# An antibody Fv against PilT, mutant by mutant

The starting design is an antibody Fv that sits across a largely helical face of the twitching motility protein PilT from Paenibacillus.

Target: MIGTVVTLSRFLLDTNVCIYCLDGNPKIINYLGDIIRNPHNELILSVITEAELFSSTKVYNNPSLKAEISSFIDSTDEVKEITREIACTAGEIRAYFHQNLGKKIKLPDALIAATAIHLKATLVSNNDRDFTDALSRYETVYYNPVK

Starting design: VH: QVQLQESGPGLVAPSQSLSITCTVSGFFSRLGLINWVRQPPGKGLEWLGMIYSDGSTEYNSALKSRLSISKDNSKSQVFLKMNSLHTDDTARYYCARQILLYLAYWGQGTTVTVSS VL: DIVLTQSPASLSASVGETVTITCRASGNLGNVVAWYQQKQGKSPQLLVYYADRLADGVPSRFSGSGSGTQYSLKINSLQPDDFGSYYCQHQDDEVTFGGGTKLEIK

In silico complex, binder last:
Amino acid sequence: MIGTVVTLSRFLLDTNVCIYCLDGNPKIINYLGDIIRNPHNELILSVITEAELFSSTKVYNNPSLKAEISSFIDSTDEVKEITREIACTAGEIRAYFHQNLGKKIKLPDALIAATAIHLKATLVSNNDRDFTDALSRYETVYYNPVK
Amino acid sequence: QVQLQESGPGLVAPSQSLSITCTVSGFFSRLGLINWVRQPPGKGLEWLGMIYSDGSTEYNSALKSRLSISKDNSKSQVFLKMNSLHTDDTARYYCARQILLYLAYWGQGTTVTVSS
Amino acid sequence: DIVLTQSPASLSASVGETVTITCRASGNLGNVVAWYQQKQGKSPQLLVYYADRLADGVPSRFSGSGSGTQYSLKINSLQPDDFGSYYCQHQDDEVTFGGGTKLEIK
């Protein structure tokens, strides 16, 4: 029994990072490779990202594209479901944007941010505009591997 | 259907150059990350190199001075060139599509024989 | 650079037997290990990735395991269609393959 194993480092990938990986972007491939090579790290997706990856009619009509996306998703450690606690936090993020920033954040993005908060995961994305603000009141780390 | 198909010269003389084309179809990205791998007759797999979506490349360090990988995104093609051929370069040459760190989809391969 | 050593180099077994192929590395691979099957005259096909995850369509009688510097591929209830060559693979800056294991039916 290893009851004293050091805390796992978790990385939640936003949809745009997944697309860059599928495209073969060298910065993304190298970044994710470094994460994967450490067995104490976990790559995690939200079910929201899973939904977004399958959303296009191009993918819907092409079994080969579906298989490629399924292979990518299965290569990650977990697909995290939306809990009621995650949903509540996402709502609070959206209210904060409206009230304090005069902005709207899309519900899928708020749900992804809330998922990272509750997992205590680094949120990995190329959406600095929304996620810098969405996470500003939390200790959650945001990282943009595209820069 | 996800497909990769290699097309090469078949027979090539020593000291000349080898050019092989990989035609890619059916992927989420038109090309993605493509690798080249060869297999001499009766022997194991040897990685040659890869090309990323932005055109940057990595090569097998032992063969790097003789290799060049390039692509044409408009035709969904990746090219392997190898110079200064030896008879030891006789092999079946594959292109393969990488997902994360693994070669998930392979072409059928093309055999190149280097002989006088 | 990482060196992968497969054993055995060849193996004979009967239908219905369980076989295990090993891949030993010169350094820690962090579970970044894939296994490929190559049937006679065919292209390699991905069987296992990240040490123990099965690729789509791979029968559950295949399993991968291991950590650190030693990894294994196990085939339960060997079928006639399973004979061929098996390769382990790791990737860091370069892609490295093991020397292969030829599985023959007794």

Every structure and outcome here comes from computational prediction, not measurement. Binder residues are labelled heavy or light and numbered sequentially along each chain.

Heavy Ile99, Leu100 and Leu101 in CDR-H3 cover a hydrophobic patch around target Ile36 and Phe72. CDR-H2 meets the target's Gly24 to Pro26 turn, while heavy Arg97 pairs with target Glu68. The light chain reaches target Arg37 and Asp77. Each mutant is built on the template, the best design so far.

## CDR-H2 and the hydrophobic contacts

The first mutant combines heavy Tyr52 to Glu, Ser53 to Arg and Leu100 to Val with light Gly30 to Glu. The tyrosine rests on target Pro26 and Ile29, the serine hydrogen-bonds to the turn, the leucine covers the hydrophobic patch, and the glycine grazes target Arg37. The predicted effect on PilT binding is strongly unfavorable. No reliable pose emerges; lost nonpolar surface may contribute.

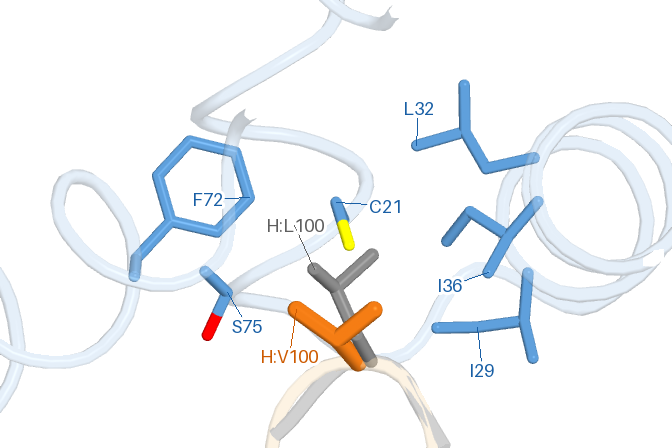
Heavy Leu100 to Val is overlaid on the earlier pose near target Leu32, Ile36 and Phe72, with the old side chain gray, the new orange and the target blue. In every panel, a dashed line is a polar contact in that particular model; the text follows the consensus of the predictions, so the two can differ.

Next come heavy Gly26 to Asp, at the edge of target Ser64 and Leu65, and heavy Tyr52 to Asn, over target Pro26 and Ile29. In summary, the prediction is a large setback. The complex is uncertain, possibly because asparagine cannot replace an aromatic ring against proline.

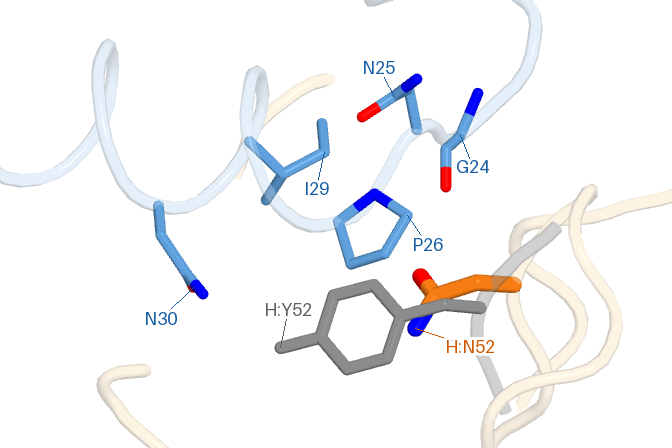
Heavy Tyr52 to Asn is shown beside target Pro26, Ile29 and Asn30.

Heavy Phe28 to Leu, at a contact with target Ile19, Leu22, Val59 and Ile69, accompanies heavy Tyr52 to Ile at the turn and light Gly30 to Ile near target Arg37. This is likely a major setback. Without a dependable structure, no single mutation can be blamed, although the tyrosine is again missing.

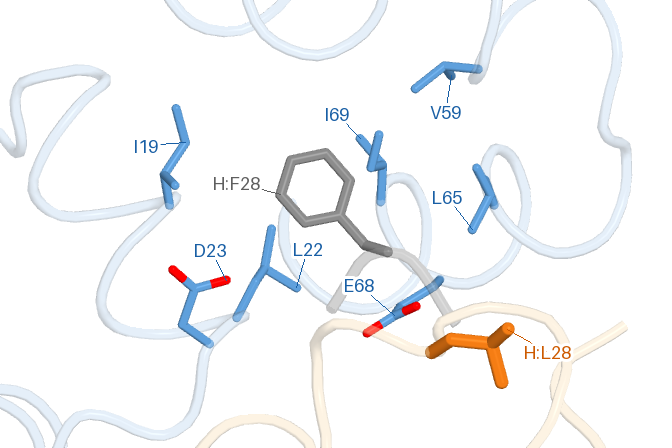
Heavy Phe28 to Leu is overlaid on the earlier pose near target Ile19, Leu22 and Val59.

Heavy Phe28 to Trp and Leu100 to Ser alter both of those hydrophobic sites, joined by heavy Tyr102 to Asn and light Val32 to Ala, both beside target Ile36. Per the model, they probably impair recognition severely. Placement is unresolved, but serine seems a poor match for a greasy patch.

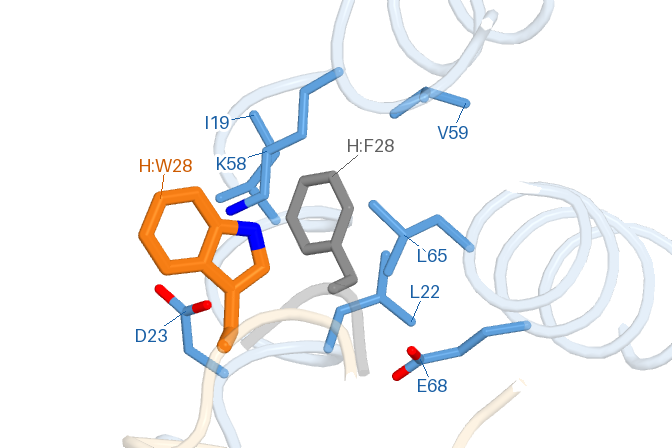
Heavy Phe28 to Trp is overlaid on the earlier pose near target Leu22, Val59 and Leu65.

## Around the target's acidic residues

Heavy Ser29 to Pro, Ser53 to Val and Arg97 to Thr replace partners of target Asp23, Gly24 and Glu68, respectively. Light Asp56 to Ser removes a like charge near target Asp74. The computed binding verdict is strongly unfavorable. No trustworthy pose results; lost hydrogen bonds and a lost salt bridge plausibly outweigh any relief from repulsion.

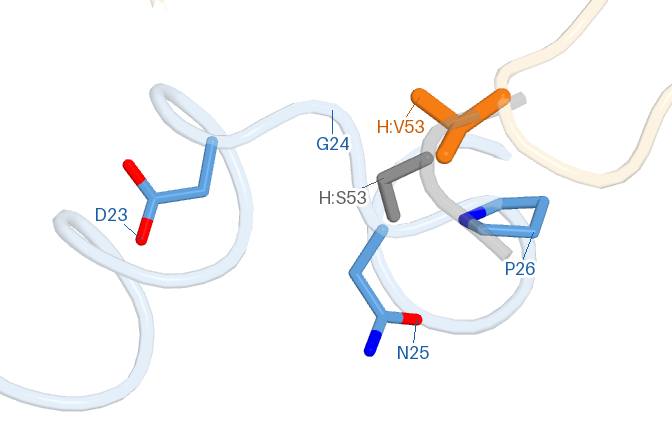
Heavy Ser53 to Val is shown with target Asp23 through Pro26.

Light Tyr49 to Asp and Arg53 to Tyr change residues that bond to the backbone of target Asp74 and Ser75, the arginine also pairing with target Asp77. The modelled effect is highly unfavorable. The geometry is uncertain, but adding negative charge and removing positive charge probably suits this acidic stretch badly.

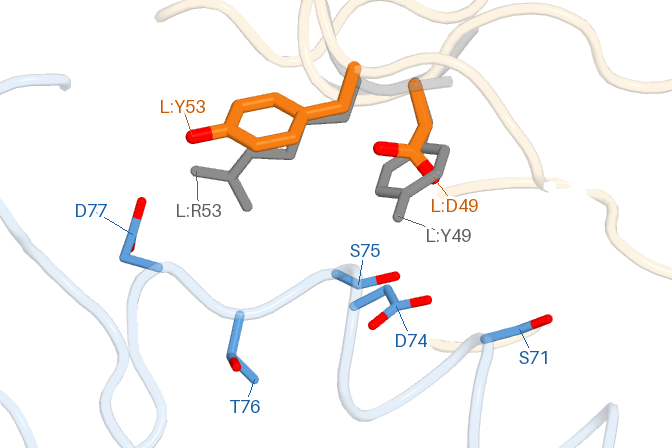
Light Arg53 to Tyr and Tyr49 to Asp are overlaid on the earlier pose near target Asp74, Ser75 and Asp77.

Heavy Ser53 to Asn, at target Gly24 and Asn25, comes with heavy Ile99 to Leu, against target Glu68 and Phe72. The predicted result is an improvement, and both mutations enter the template. The asparagine keeps the backbone bond to target Gly24 and adds one to the backbone of target Asp23, while the leucine lies against target Ser71 and Phe72. Either the amide's longer reach or leucine's different branching could explain the gain.

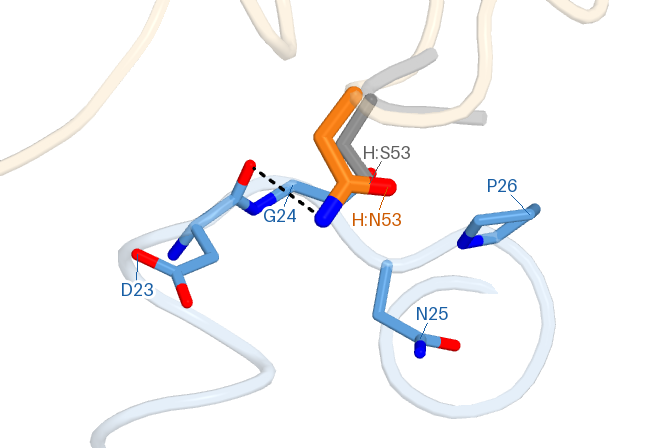
Heavy Ser53 to Asn is shown beside target Asp23 and Gly24.

## CDR-H3 and its surroundings

Heavy Leu101 to Thr changes a contact with target Gly33 and Ile36, and heavy Tyr105 to Glu changes a faint one with target Glu68 and Ser71. This is likely a large setback. The Fv finds no clear position, perhaps because threonine covers less helix or glutamate repels target Glu68.

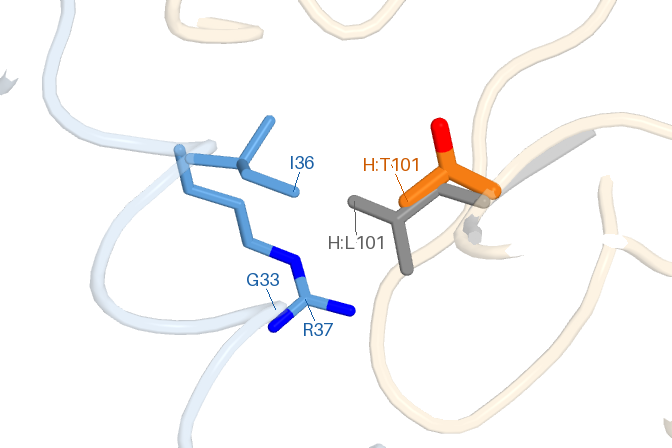
Heavy Leu101 to Thr is overlaid on the earlier pose near target Gly33, Ile36 and Arg37.

Heavy Gly26 to Ser, near target Ser64, is paired with heavy Arg97 to Ala, whose arginine bridges target Glu68 and the backbone of target Leu22. According to the model, recognition probably suffers greatly. The serine meets target Ser64, but the alanine has no stable contact, and heavy Ser29 also loses its bond to target Leu22. Dismantling this polar network is the likelier cause.

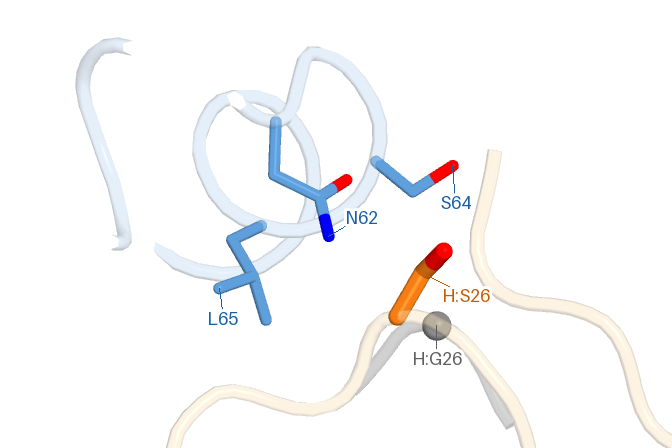
Heavy Gly26 to Ser is shown with target Asn62, Ser64 and Leu65.

Heavy Ser29 to Arg replaces a hydrogen-bonding partner of target Leu22 and Asp23. With it come heavy Tyr102 to Gly and light Tyr49 to Asn, both by target Ser75, and light Asp92 to Val, at target Arg37. The predicted binding verdict is strongly unfavorable. No pose is reliable, though arginine may be too bulky for the serine's place.

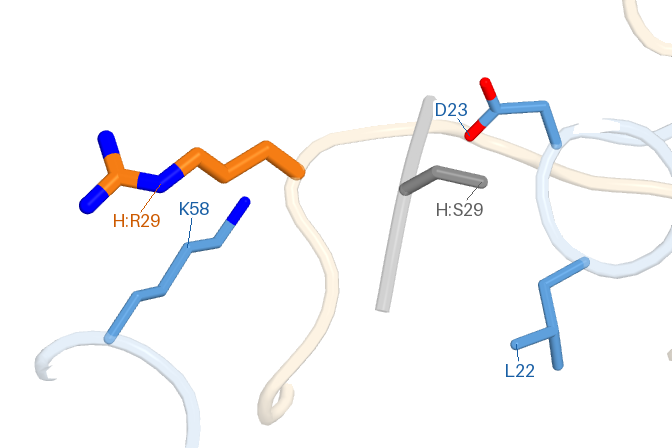
Heavy Ser29 to Arg is overlaid on the earlier pose near target Leu22, Asp23 and Lys58.

## The light chain at target Arg37

Heavy Ile34 to Met and Ala104 to Gln alter residues without lasting target contacts, while light Gln91 to Asn alters one whose backbone bonds to target Arg37. The computed effect is favorable, and all three join the template. That bond persists, heavy Gln104 brushes target Ser71, and light Asp92 gains packing and a salt bridge with target Arg37. The benefit may be indirect, through loop positioning.

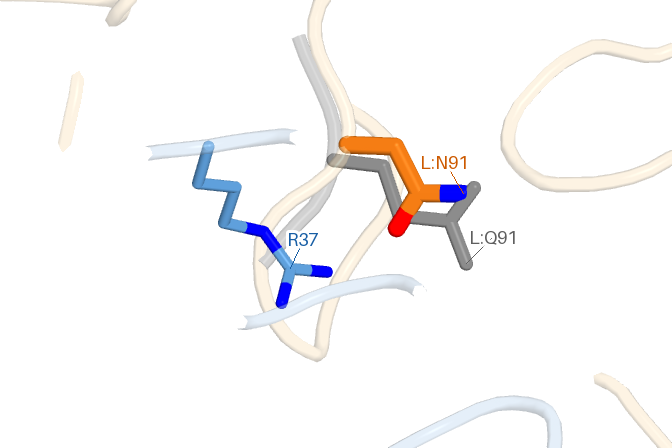
Light Gln91 to Asn is shown with target Arg37.

Heavy Tyr102 to Arg and light Gly30 to Tyr replace residues that skim target Ile36, and light Ala51 to Lys replaces one with no firm contact. In summary, the prediction is neutral, so the template stays. The arginine bonds to the backbone of target Ser71 and the new tyrosine leans on target Arg37, but light Val32 leaves target Ile36. Gains and losses may cancel.

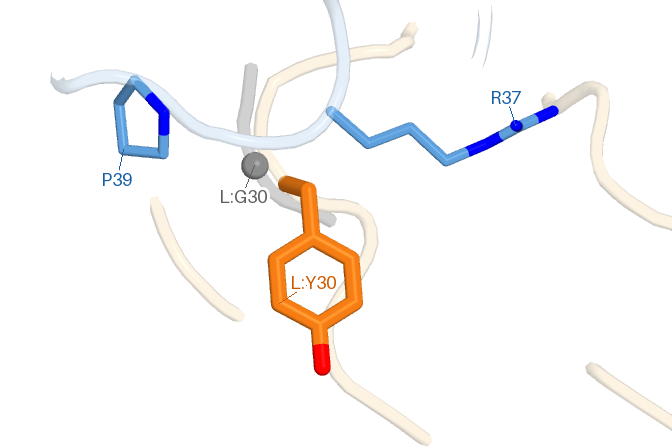
Light Gly30 to Tyr is shown beside target Arg37 and Pro39.

Light Gly30 to Tyr returns at the same edge, now with light Val33 to Leu, which has no steady target partner. This is likely a large setback. The tyrosine again meets target Arg37, while heavy Phe28, light Val32 and light Asp92 lose some packing. The leucine may distort CDR-L1, though the contacts hardly explain so large a drop.

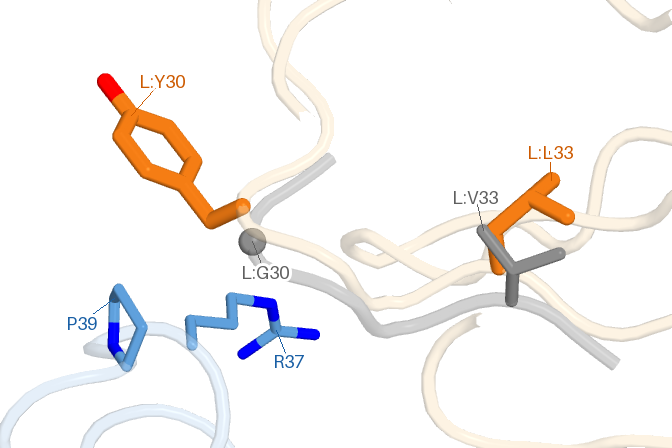
Light Gly30 to Tyr and Val33 to Leu are shown with target Arg37 and Pro39.

## CDR-H1 along the target's Glu68 helix

Heavy Gly26 to Phe, Phe27 to Tyr and Tyr52 to Asp change contacts with target Ser64, Glu68 and Pro26, respectively. Per the model, they probably impair recognition sharply. The pose is undetermined; crowding at the former glycine or loss of the ring over the proline could be responsible.

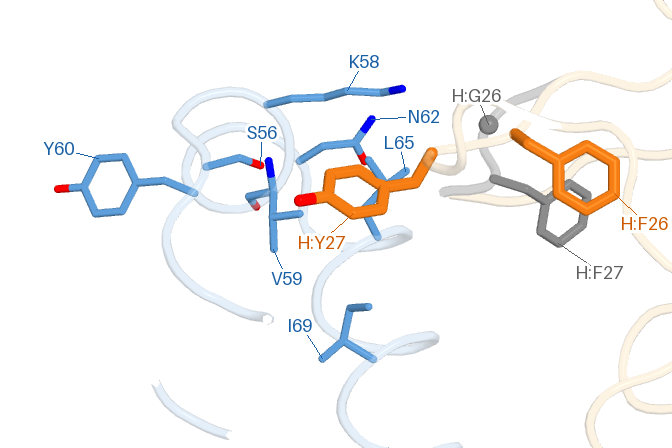
Heavy Phe27 to Tyr and Gly26 to Phe are overlaid on the earlier pose near target Lys58, Val59 and Leu65.

Heavy Phe28 to Leu revisits the site around target Ile19 and Val59. It comes with heavy Arg30 to Asn, Gln98 to Ser and Tyr102 to Arg, whose old residues touch PilT lightly at most. The predicted binding verdict is favorable, and all four are kept. Heavy Leu28 rests on target Leu65, and heavy Arg102 bonds to target Ser75 and the backbone of target Ser71. Heavy Tyr52 gains a bond to target Asn30 and heavy Leu100 adds target Cys21 and Leu32, although light Asp92 loses its salt bridge. Better seating of CDR-H3 may be the reason. Leucine is evidently tolerated at heavy position 28 here, so the earlier setback may have come from its companions.

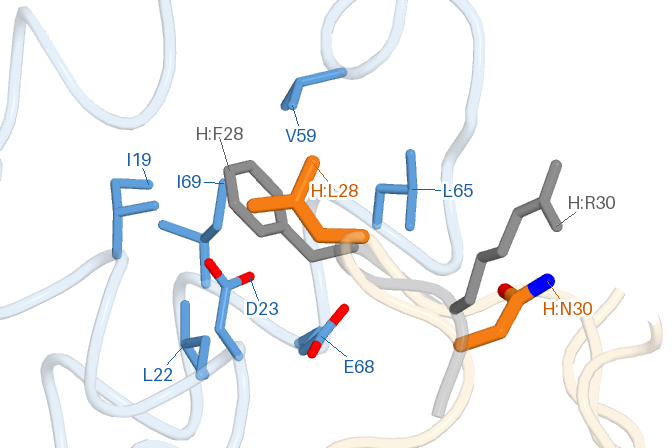
Heavy Phe28 to Leu and Arg30 to Asn are shown with target Leu22, Leu65 and Glu68.

## The whole interface

This last mutant is the best design, predicted to be far better than the start: VH: QVQLQESGPGLVAPSQSLSITCTVSGFLSNLGLMNWVRQPPGKGLEWLGMIYNDGSTEYNSALKSRLSISKDNSKSQVFLKMNSLHTDDTARYYCARSLLLRLQYWGQGTTVTVSS VL: DIVLTQSPASLSASVGETVTITCRASGNLGNVVAWYQQKQGKSPQLLVYYADRLADGVPSRFSGSGSGTQYSLKINSLQPDDFGSYYCQHNDDEVTFGGGTKLEIK

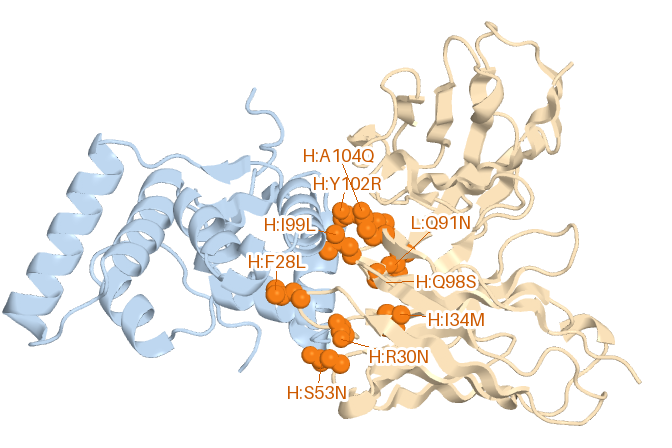
The final complex shows the target in pale blue and the binder in pale orange, with side chains that differ from the start as orange spheres.

The predictions favor a hydrophobic center, with leucines at heavy 99 to 101 covering target Leu32, Ile36 and Phe72, and an aromatic heavy Tyr52 on target Pro26 and Ile29. Around it, they favor compact hydrogen-bonding residues at heavy 29 and 53 near target Asp23, and a long donor such as heavy Arg102 toward target Ser71 and Ser75. Heavy Arg97 and light Arg53 supply positive partners for target Glu68 and Asp77, while the backbone of light 91 and 92 holds target Arg37.

The predictions disfavor replacing heavy Tyr52, shrinking heavy Leu100 or Leu101, removing the salt-bridging arginines, and adding acids beside the target's own. Because every mutant carries several mutations, these preferences for individual positions remain inferences.